Engineer: This site on the probable GTP-binding protein EngB, from Bacillota, sets hydrophobic side chains beside an acidic loop. A nanobody has to cover the oily surface while satisfying any polar groups it takes out of water.

The target is: MNIVSARLIKSVASMEQCPAGGRPEIALAGRSNVGKSSLLNCLVNRRGLARTSSTPGRTQTINFYLINDRFYLVDLPGYGYARVPERVRVRWGPLIEGYLSRRPELKGVVQIVDLRHPPTEQDVQLYGWLQYHRIPVVVAATKADKLSKNQAIKQLSVVRRTLELQEEDTVIPFSAQTRQGRDELWKLIGQWVEIL

The starting nanobody is: QVQLQESGGGLVQAGGSLRLTCALSERLSSRYIMGWFRQPPGKEREFVASLLWSGDYTHYTDSVKGRFTISRDNAENTLYLQMNSLKTEDTAVYYCAASNRGVSLRREQVDYWGQGTQVTVSS

Predicted starting complex, target first:
């Protein structure tokens, strides 16, 4: 993917505010502080375009980044800020669920996990939900540069087992710092926004 | 709607080669993932290989890596599986499959299946 332009167009707090015009959308989903903003900046060759810190649990906006005047990267709010009682399962919030369920422009999701840790229960729930609803999803495991090669191999196996990935499924180790995985991720998700 | 028709199966000695062909009745969009499954005797259908219809990304099950090559010809609307260095364990019915907008070819999410072609590898 050759990035010519990238800019924040809109931040919305409701589905009614989402941009019109029918441009295809790739959503980024993950826990707060998983490295989602750094991954977005790396994908579009920008520094500081997406802010790396989100206040846990308080601000619920969807941010629309227009790429090459052709498609959006859609930065969903982070989830999973606090541990909840086992008898209460915390979904991802009504804005995230509304977007994933009702946004026709959505072509696929990059689900982001931190390679240094096993995926959380909310990560497993999101992956299973996306697969059940047949929403295309690619898993990116961030912060791969923080691990040795042997540790990264072991942690990729942990990610695959925890999300119950099959042999046909791919997990992309990613580093915004070294740009590891950027080109491979674009090969997989670029199809969602290309004409051909 | 979309029909997938496999051909190229048959009987071959171990160490031999076969090329499977899957003809599509109409052009699928570039957002499809396509590939091959196989069903060995007495076993469930299992994943073999996939590619994004754009042709830029391929994925293989471990047991066939380095021996099998998946490819496509967009102009002829055709998917191929070149199978080299065949083993008796590769004996199965091979199925062509397509799934809309997937990045992995999951059996339970396949939209279109072919009828299958038998591959038998003799010792």
């Amino acid at each position: 993917m050759n990035i010519v332009s990238a800019r924040l167009i809109k931040s919305v707090a409701s589905m009614e505010q989402c941009p019109a015009g029918g441009r295809p959308e790739i959503a980024l989903a993950g826990r707060s502080n998983v490295g989602k903003s750094s991954l977005l900046n790396c994908l579009v060759n920008r520094r500081g375009l997406a802010r790396t810190s989100s206040t846990p649990g308080r601000t619920q906006t969807i941010n629309f980044y227009l790429i090459n005047d052709r498609f959006y990267l859609v930065d969903l709010p982070g989830y999973g800020y606090a541990r909840v009682p086992e008898r209460v399962r915390v979904r991802w919030g009504p804005l995230i669920e509304g977007y994933l369920s009702r946004r026709p422009e959505l072509k696929g999701v990059v689900q982001i996990v931190d390679l240094r840790h096993p995926p959380t229960e909310q990560d497993v729930q999101l992956y299973g939900w996306l697969q059940y609803h047949r929403i295309p999803v690619v898993v990116a495991a961030t912060k791969a540069d923080k691990l040795s090669k042997n540790q990264a191999i072991k942690q990729l196996s942990v990610v695959r087992r925890t999300l119950e990935l099959q042999e046909e499924d791919t997990v992309i180790p990613f580093s915004a710092q070294t740009r590891q995985g950027r080109d491979e991720l674009w090969k997989l998700i670029g199809q969602w926004v290309e004409i051909l | 709607q979309v029909q997938l028709q496999e051909s190229g199966g048959g009987l071959v000695q171990a160490g031999g080669s076969l090329r499977l062909t899957c003809a599509l009745s109409e052009r699928l969009s570039s957002r499809y993932i396509m590939g091959w499954f196989r069903q060995p005797p007495g076993k469930e259908r299992e994943f073999v290989a996939s590619l994004l219809w754009s042709g830029d990304y391929t994925h293989y099950t471990d047991s066939v890596k380095g021996r099998f090559t998946i490819s496509r010809d967009n102009a002829e609307n055709t998917l191929y599986l070149q199978m080299n260095s065949l083993k008796t364990e590769d004996t199965a019915v091979y199925y062509c499959a397509a799934s809309n907008r997937g990045v992995s070819l999951r059996r339970e999410q396949v939209d279109y299946w072919g009828q299958g072609t038998q591959v038998t590898v003799s010792s």

Analyst: The structures and binding effects are all predictions and may be mistaken. Numbering runs sequentially along each chain, without an antibody scheme.

Engineer: In the binder's CDR1, Arg31 lies against target Lys107, despite their like charges, and hydrogen-bonds to the backbone of target Trp192. In CDR3, Asp111 grazes target Arg134. Is binding better after Arg31→Lys with Asp111→Gln, or not?

Analyst: Not better; it is predicted to be about the same, so the baseline stays. Lys31 only brushes target Gln191, Gln111 has no steady partner, and binder Ser54 loses its hydrogen bond to Gln191. The contacts don't explain why these losses cost so little.

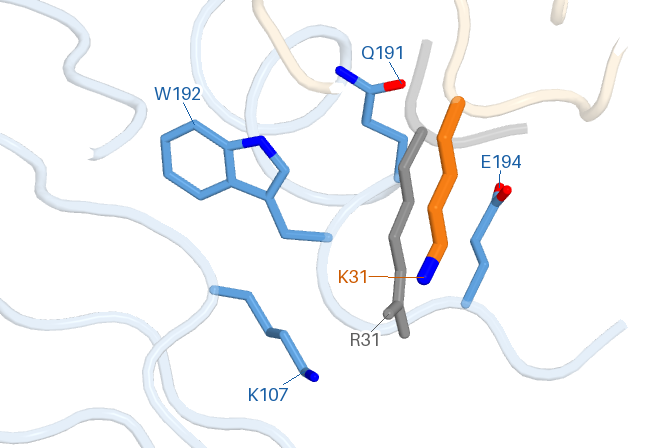
Arg31→Lys, with the old side chain gray, the new one orange, and target Lys107, Gln191, Trp192 and Glu194 blue. Dashes in these pictures mark polar contacts in a single prediction; the text goes by what most predictions agree on, which may be fewer bonds.

Engineer: Tyr57 in CDR2 hydrogen-bonds to target Thr170 and Glu184 and rests on Leu188. Ser104 in CDR3 sits against target Glu168 and Asp169, hydrogen-bonding to the latter. Does Tyr57→Phe with Ser104→Ile make this a better binder?

Analyst: No, a far worse one by prediction, with no reliable placement on the target. Both mutations remove a hydrogen-bonding hydroxyl, which probably matters, but this design cannot separate their effects.

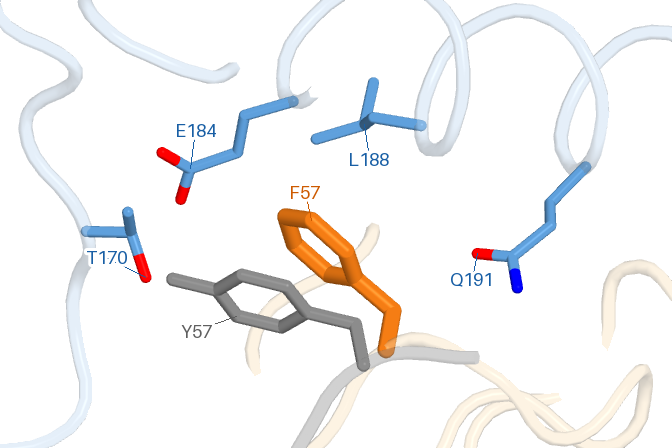
Tyr57→Phe beside target Thr170, Glu184, Leu188 and Gln191.

Engineer: Leu52 in CDR2 rests against Leu188 and Gln191 on a target helix. Describe how the Leu52→Phe design binds compared with the baseline.

Analyst: It is predicted to bind far more weakly, and its position is uncertain. Both side chains are hydrophobic, so shape is the likely problem: a broad, rigid ring may not fit where leucine meets the helix.

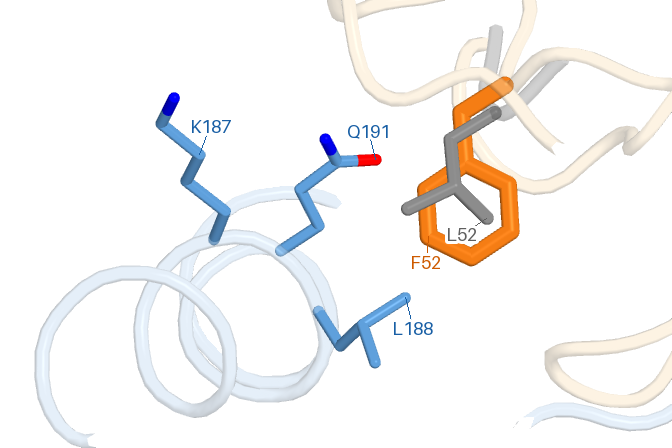
Leu52→Phe with target Lys187, Leu188 and Gln191.

Engineer: Leu105 in CDR3 makes only glancing contact with target Glu168. Weaker or stronger: the binder with Leu105→Tyr?

Analyst: Much weaker, as modelled, with no dependable bound arrangement. So slight a contact doesn't explain that. Leucine may instead support the shape of its own loop.

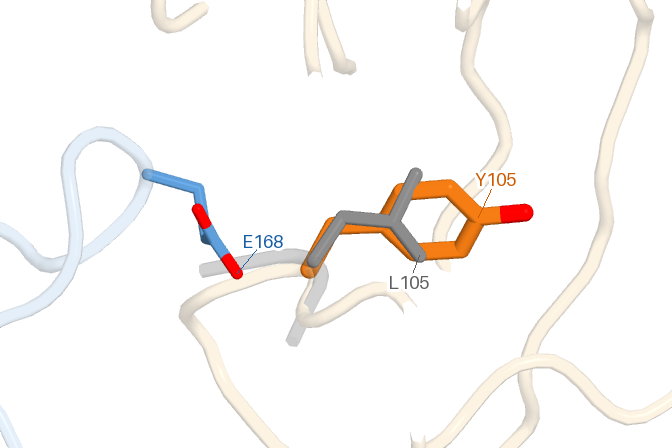
Leu105→Tyr near target Glu168.

Engineer: Asp56 in CDR2 just reaches target Lys187. Does Asp56→Tyr render the binder less effective?

Analyst: Yes, far less effective in the prediction, which leaves the docking unresolved. Losing a negative charge near lysine could hurt, as could the added bulk, but the faint original contact establishes neither.

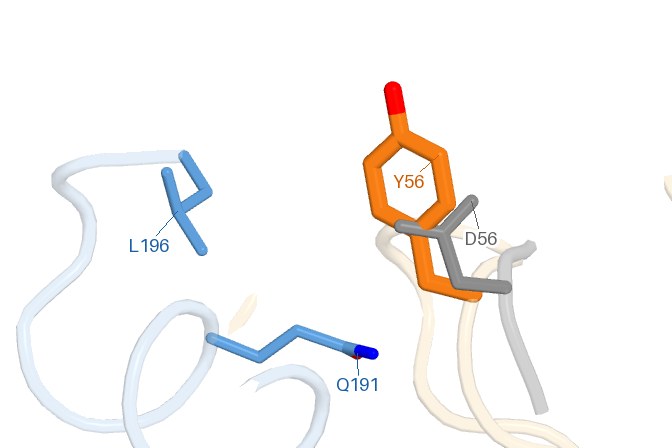
Asp56→Tyr with target Gln191 and Leu196.

Engineer: Back at binder Ser104, with its hydrogen bond to target Asp169, is binding better after Ser104→Leu alone, or not?

Analyst: Not. Computed binding is far worse, and no convincing complex emerges. Leucine probably crowds the acidic loop while offering no hydrogen bond to replace serine's.

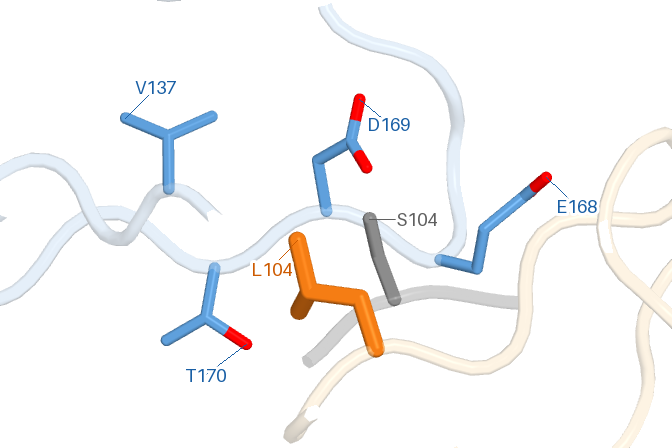
Ser104→Leu among target Val137, Glu168, Asp169 and Thr170.

Engineer: Ser104→Ala puts a smaller side chain beside the same target acids. Does that make a better binder?

Analyst: No, a worse one is predicted, though the drop is smaller than with leucine. Its placement is also uncertain. Alanine adds no bulk, so the missing polar group seems to matter in itself.

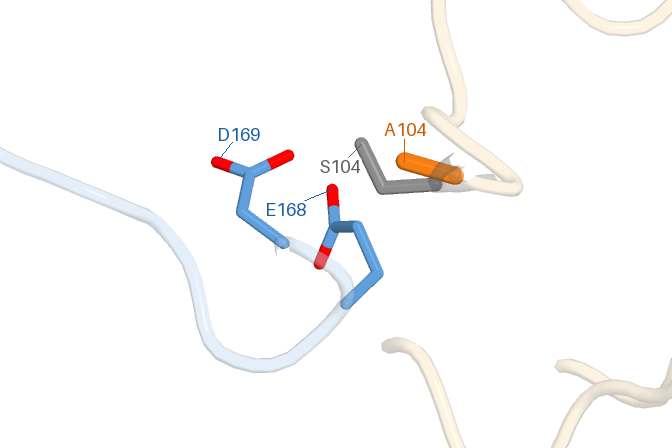
Ser104→Ala next to target Glu168 and Asp169.

Engineer: Binder Tyr57 spans target Thr170, Glu184 and Leu188. Describe how the Tyr57→Glu design compares with the baseline.

Analyst: It is expected to bind much more weakly, and its contacts can't be assigned with confidence. Glutamate gives up the ring that covers Leu188 and would bring a negative charge near Glu184, both plausible costs.

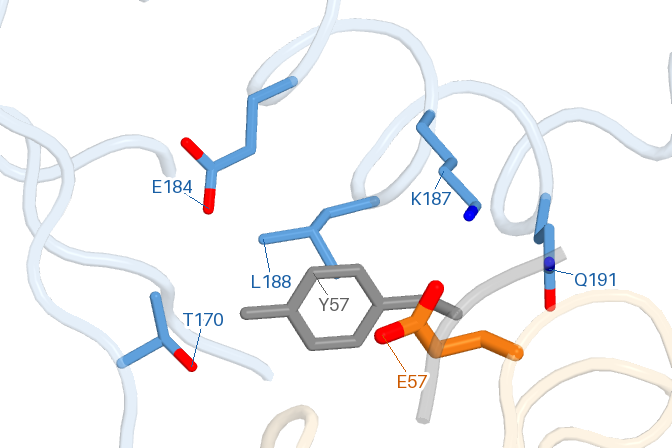
Tyr57→Glu with target Thr170, Glu184, Lys187, Leu188 and Gln191.

Engineer: Glu108 in CDR3 skims target Arg134. Weaker or stronger: the binder with Glu108→Asp?

Analyst: Stronger, by prediction, and this becomes the baseline. Asp108 hydrogen-bonds to Arg134 through its own backbone. The charge is unchanged, so the shorter side chain may simply let the loop settle into that bond.

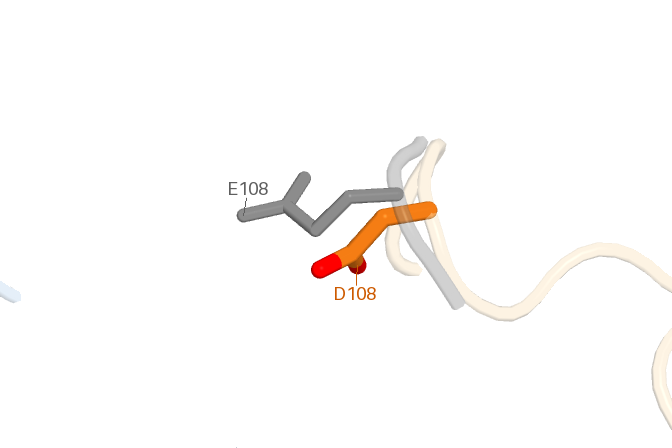
Glu108→Asp, with no target residue close enough to be drawn.

Engineer: Val103 in CDR3 nestles against target Val138, Leu188 and Trp192. Does Val103→Phe make the binder less effective?

Analyst: Yes, predicted binding falls sharply, and the nanobody has no well-defined position. This hydrophobic patch probably has room for valine but too little for an aromatic ring.

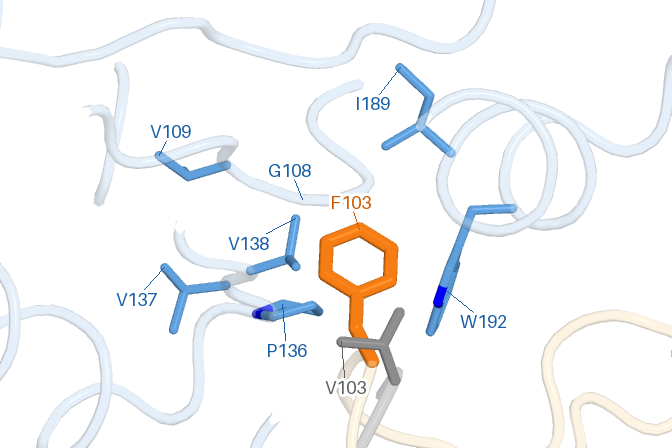
Val103→Phe amid target Gly108, Val109, Pro136, Val137, Val138, Ile189 and Trp192.

Engineer: Arg101 in CDR3 lightly touches target Arg134 and Pro136. Is binding better after Arg101→Asn, or not?

Analyst: Better, yes, by a large predicted margin, so the mutation joins Asp108 in the baseline. Asn101 lies against Pro136, and its backbone hydrogen-bonds to target Trp192. Binder Arg31 gains a bond to the backbone of target Lys107, while binder Ser104 loses its packing against the acidic loop. A compact, neutral amide probably fits more closely and avoids placing positive charge near Arg134.

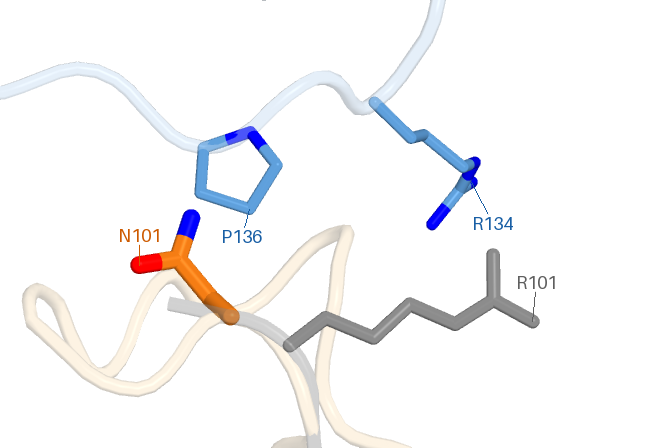
Arg101→Asn beside target Arg134 and Pro136.

Engineer: Binder Leu105 still only grazes target Glu168. Does Leu105→Gln make this a better binder?

Analyst: No, a far worse one as computed, without a trustworthy bound structure. The contacts again offer no explanation. With tyrosine and glutamine both disfavored, a structural role for leucine looks more plausible.

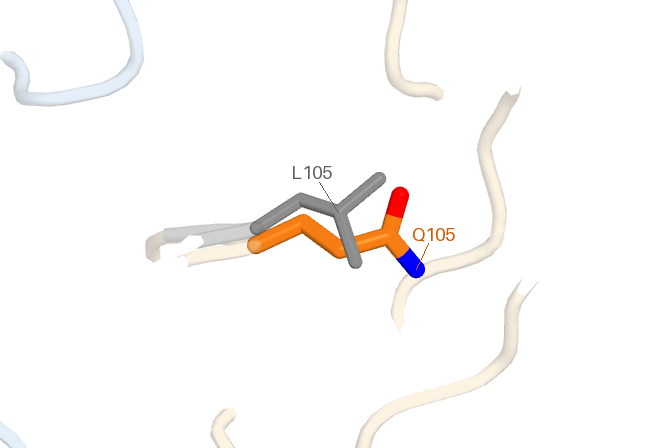
Leu105→Gln, with no target residue near enough to appear.

Engineer: Ser30 in CDR1 hydrogen-bonds through its backbone to target Gln191, and binder Val103 now rests on target Leu188 and Trp192. Describe how the design with Ser30→Phe and Val103→Ala binds.

Analyst: It is predicted to bind far more weakly than the baseline. Phe30 keeps the backbone bond and touches target Glu194. Ala103 meets target Pro136, Val137 and Trp192 but leaves Leu188. Nearby CDR3 residues gain contacts, yet binder Asn101 loses its hold on Pro136 and Trp192, and binder Arg31 its bond to target Lys107. Alanine may underfill the patch and shift the loop, though either mutation could be responsible.

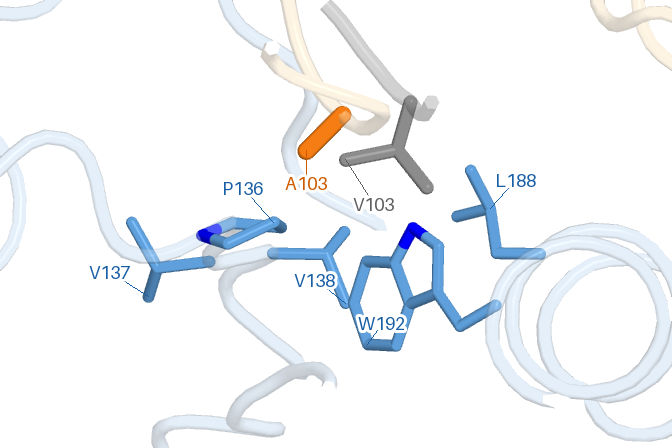
Val103→Ala with target Pro136, Val137, Val138, Leu188 and Trp192.

Engineer: Arg106 in CDR3 forms a salt bridge with target Asp169, hydrogen-bonds to Gln131 and lies along Gln166 and Glu168. Weaker or stronger: the binder with Arg106→Phe?

Analyst: Far weaker in the prediction, with no clear way of docking. Phenylalanine can supply neither the charge nor the hydrogen bond, so it probably suits this acidic surface poorly.

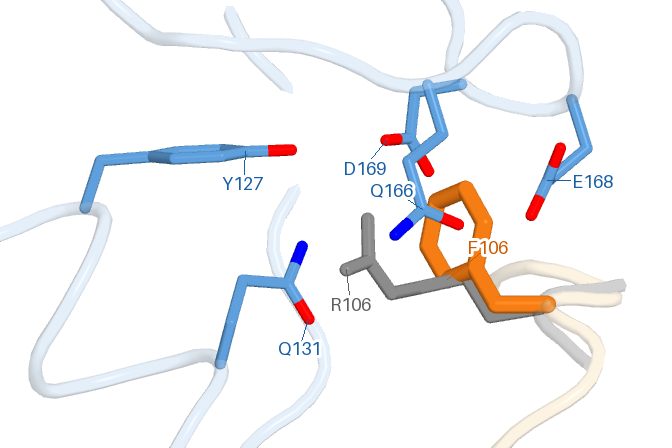
Arg106→Phe laid onto the earlier design's pose, with target Tyr127, Gln131, Gln166, Glu168 and Asp169.

Engineer: Binder Asn101 rests on target Pro136 and bonds through its backbone to Trp192. Does Asn101→Thr render the binder less effective?

Analyst: Yes, much less effective, as modelled. Thr101 only brushes target Arg134, Pro136 and Trp192. Arg134 trades its bond with binder Asp108 for one with binder Gln109 and a salt bridge with binder Asp111. Being small and neutral seems insufficient; threonine's branching next to the backbone may disturb the loop.

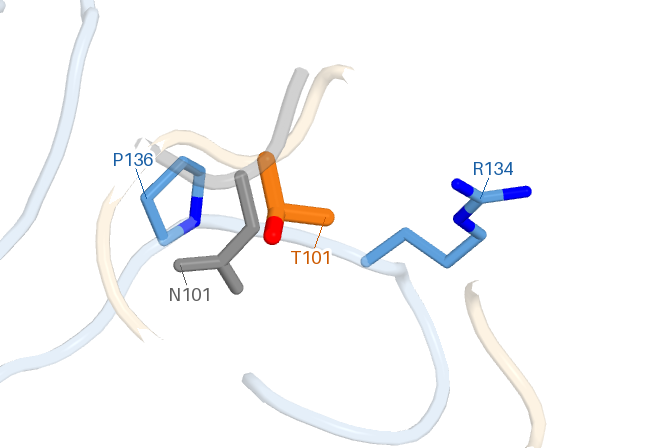
Asn101→Thr near target Arg134 and Pro136.

Engineer: Tyr32 in CDR1 bonds through its backbone to target Gln191, and binder Ser104 still bonds to target Asp169. Is binding better after Tyr32→Phe with Ser104→Asn, or not?

Analyst: Better, yes, according to the prediction, and both enter the baseline. Phe32 keeps the backbone bond. Asn104 lies against Asp169 and hydrogen-bonds to the backbones of target Val137 and Thr170, as well as Thr170's side chain. The longer amide plausibly reaches partners that serine cannot, although neither mutation appears alone, so the credit stays with the pair.

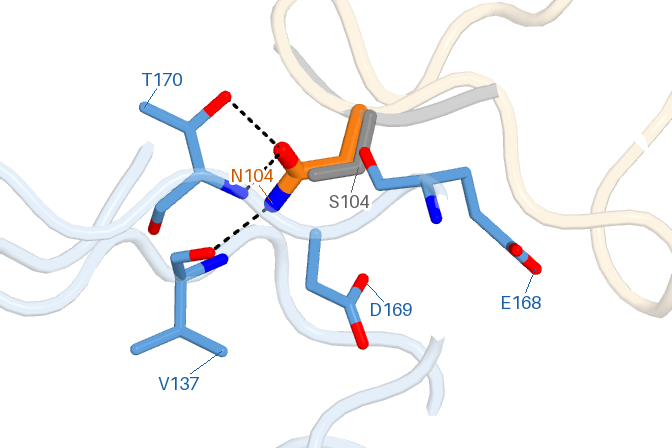
Ser104→Asn among target Val137, Glu168, Asp169 and Thr170.

Engineer: Binder Arg31 now lies across target Lys107, Trp192 and Glu194 and bonds to the backbones of the first two. Its own backbone bonds to target Gln191 and Glu194. Does Arg31→Leu make a better binder?

Analyst: No, a far worse one is predicted. Leu31 scarcely reaches Gln191 and Trp192, and its neighbors Ser30 and Phe32 lose their hydrogen bonds to the target, though CDR3 gains some contacts. Arginine probably anchors this stretch of CDR1. Lysine's tolerance in the earlier double mutant may reflect its long, charged side chain or that baseline's less engaged loop.

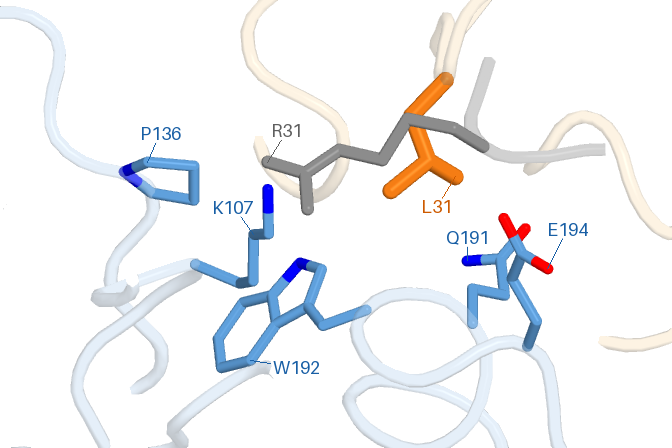
Arg31→Leu with target Lys107, Pro136, Gln191, Trp192 and Glu194.

Engineer: Binder Arg106 retains its salt bridge to target Asp169 and its contacts with Gln131 and Glu168. Weaker or stronger: the binder with Arg106→Asn?

Analyst: Much weaker, by prediction. Asn106 hydrogen-bonds to Asp169 but loses the salt bridge and the other contacts. Binder Arg107 picks up target Gln166, while CDR1 loses some of its grip. Together with phenylalanine, this suggests the position needs arginine's reach and charge.

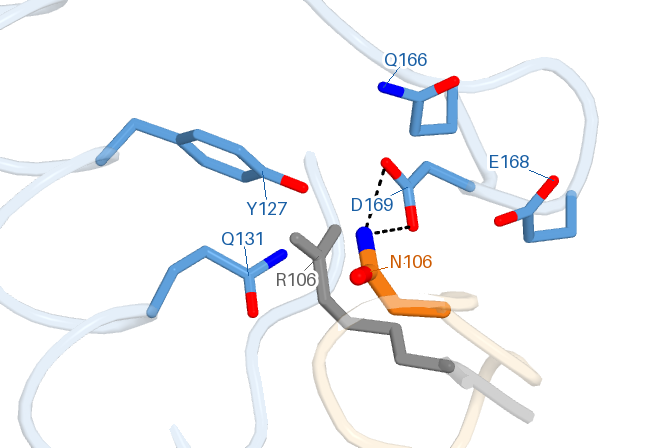
Arg106→Asn with target Tyr127, Gln131, Gln166, Glu168 and Asp169.

Engineer: Which design comes out best overall?

Analyst: The one carrying Tyr32→Phe, Arg101→Asn, Ser104→Asn and Glu108→Asp. It is predicted to bind far better than the start, with a confidently modelled interface.

Its sequence is: QVQLQESGGGLVQAGGSLRLTCALSERLSSRFIMGWFRQPPGKEREFVASLLWSGDYTHYTDSVKGRFTISRDNAENTLYLQMNSLKTEDTAVYYCAASNNGVNLRRDQVDYWGQGTQVTVSS

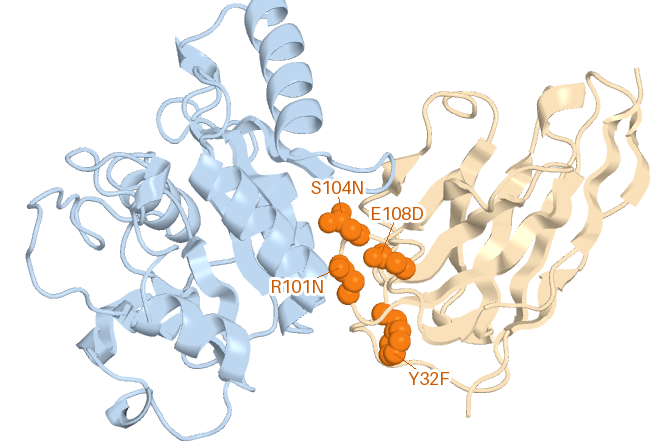
The whole final complex, with the target pale blue, the binder pale orange and the side chains that differ from the start as orange spheres.

Engineer: What does this target want from a binder?

Analyst: The predictions favor closely fitted hydrophobic side chains around target Leu188 and Trp192: binder Leu52, Val103 and the ring of Tyr57. At the acidic loop they favor long, positive Arg106 facing target Asp169, and a small hydrogen-bonding residue at binder position 104, best as asparagine in the design with Phe32. Binder Arg31 appears to secure CDR1 near target Gln191 and Trp192, while compact Asn101 and Asp108 allow backbone bonds to target Trp192 and Arg134, respectively.

On the binder, the predictions argue against phenylalanine at 52 or 103, nonpolar side chains at 31 or 104, glutamate at 57, arginine or threonine at 101, and neutral replacements at 106. They also favor keeping Asp56 and Leu105, since a residue that hardly touches the target can still be costly to replace.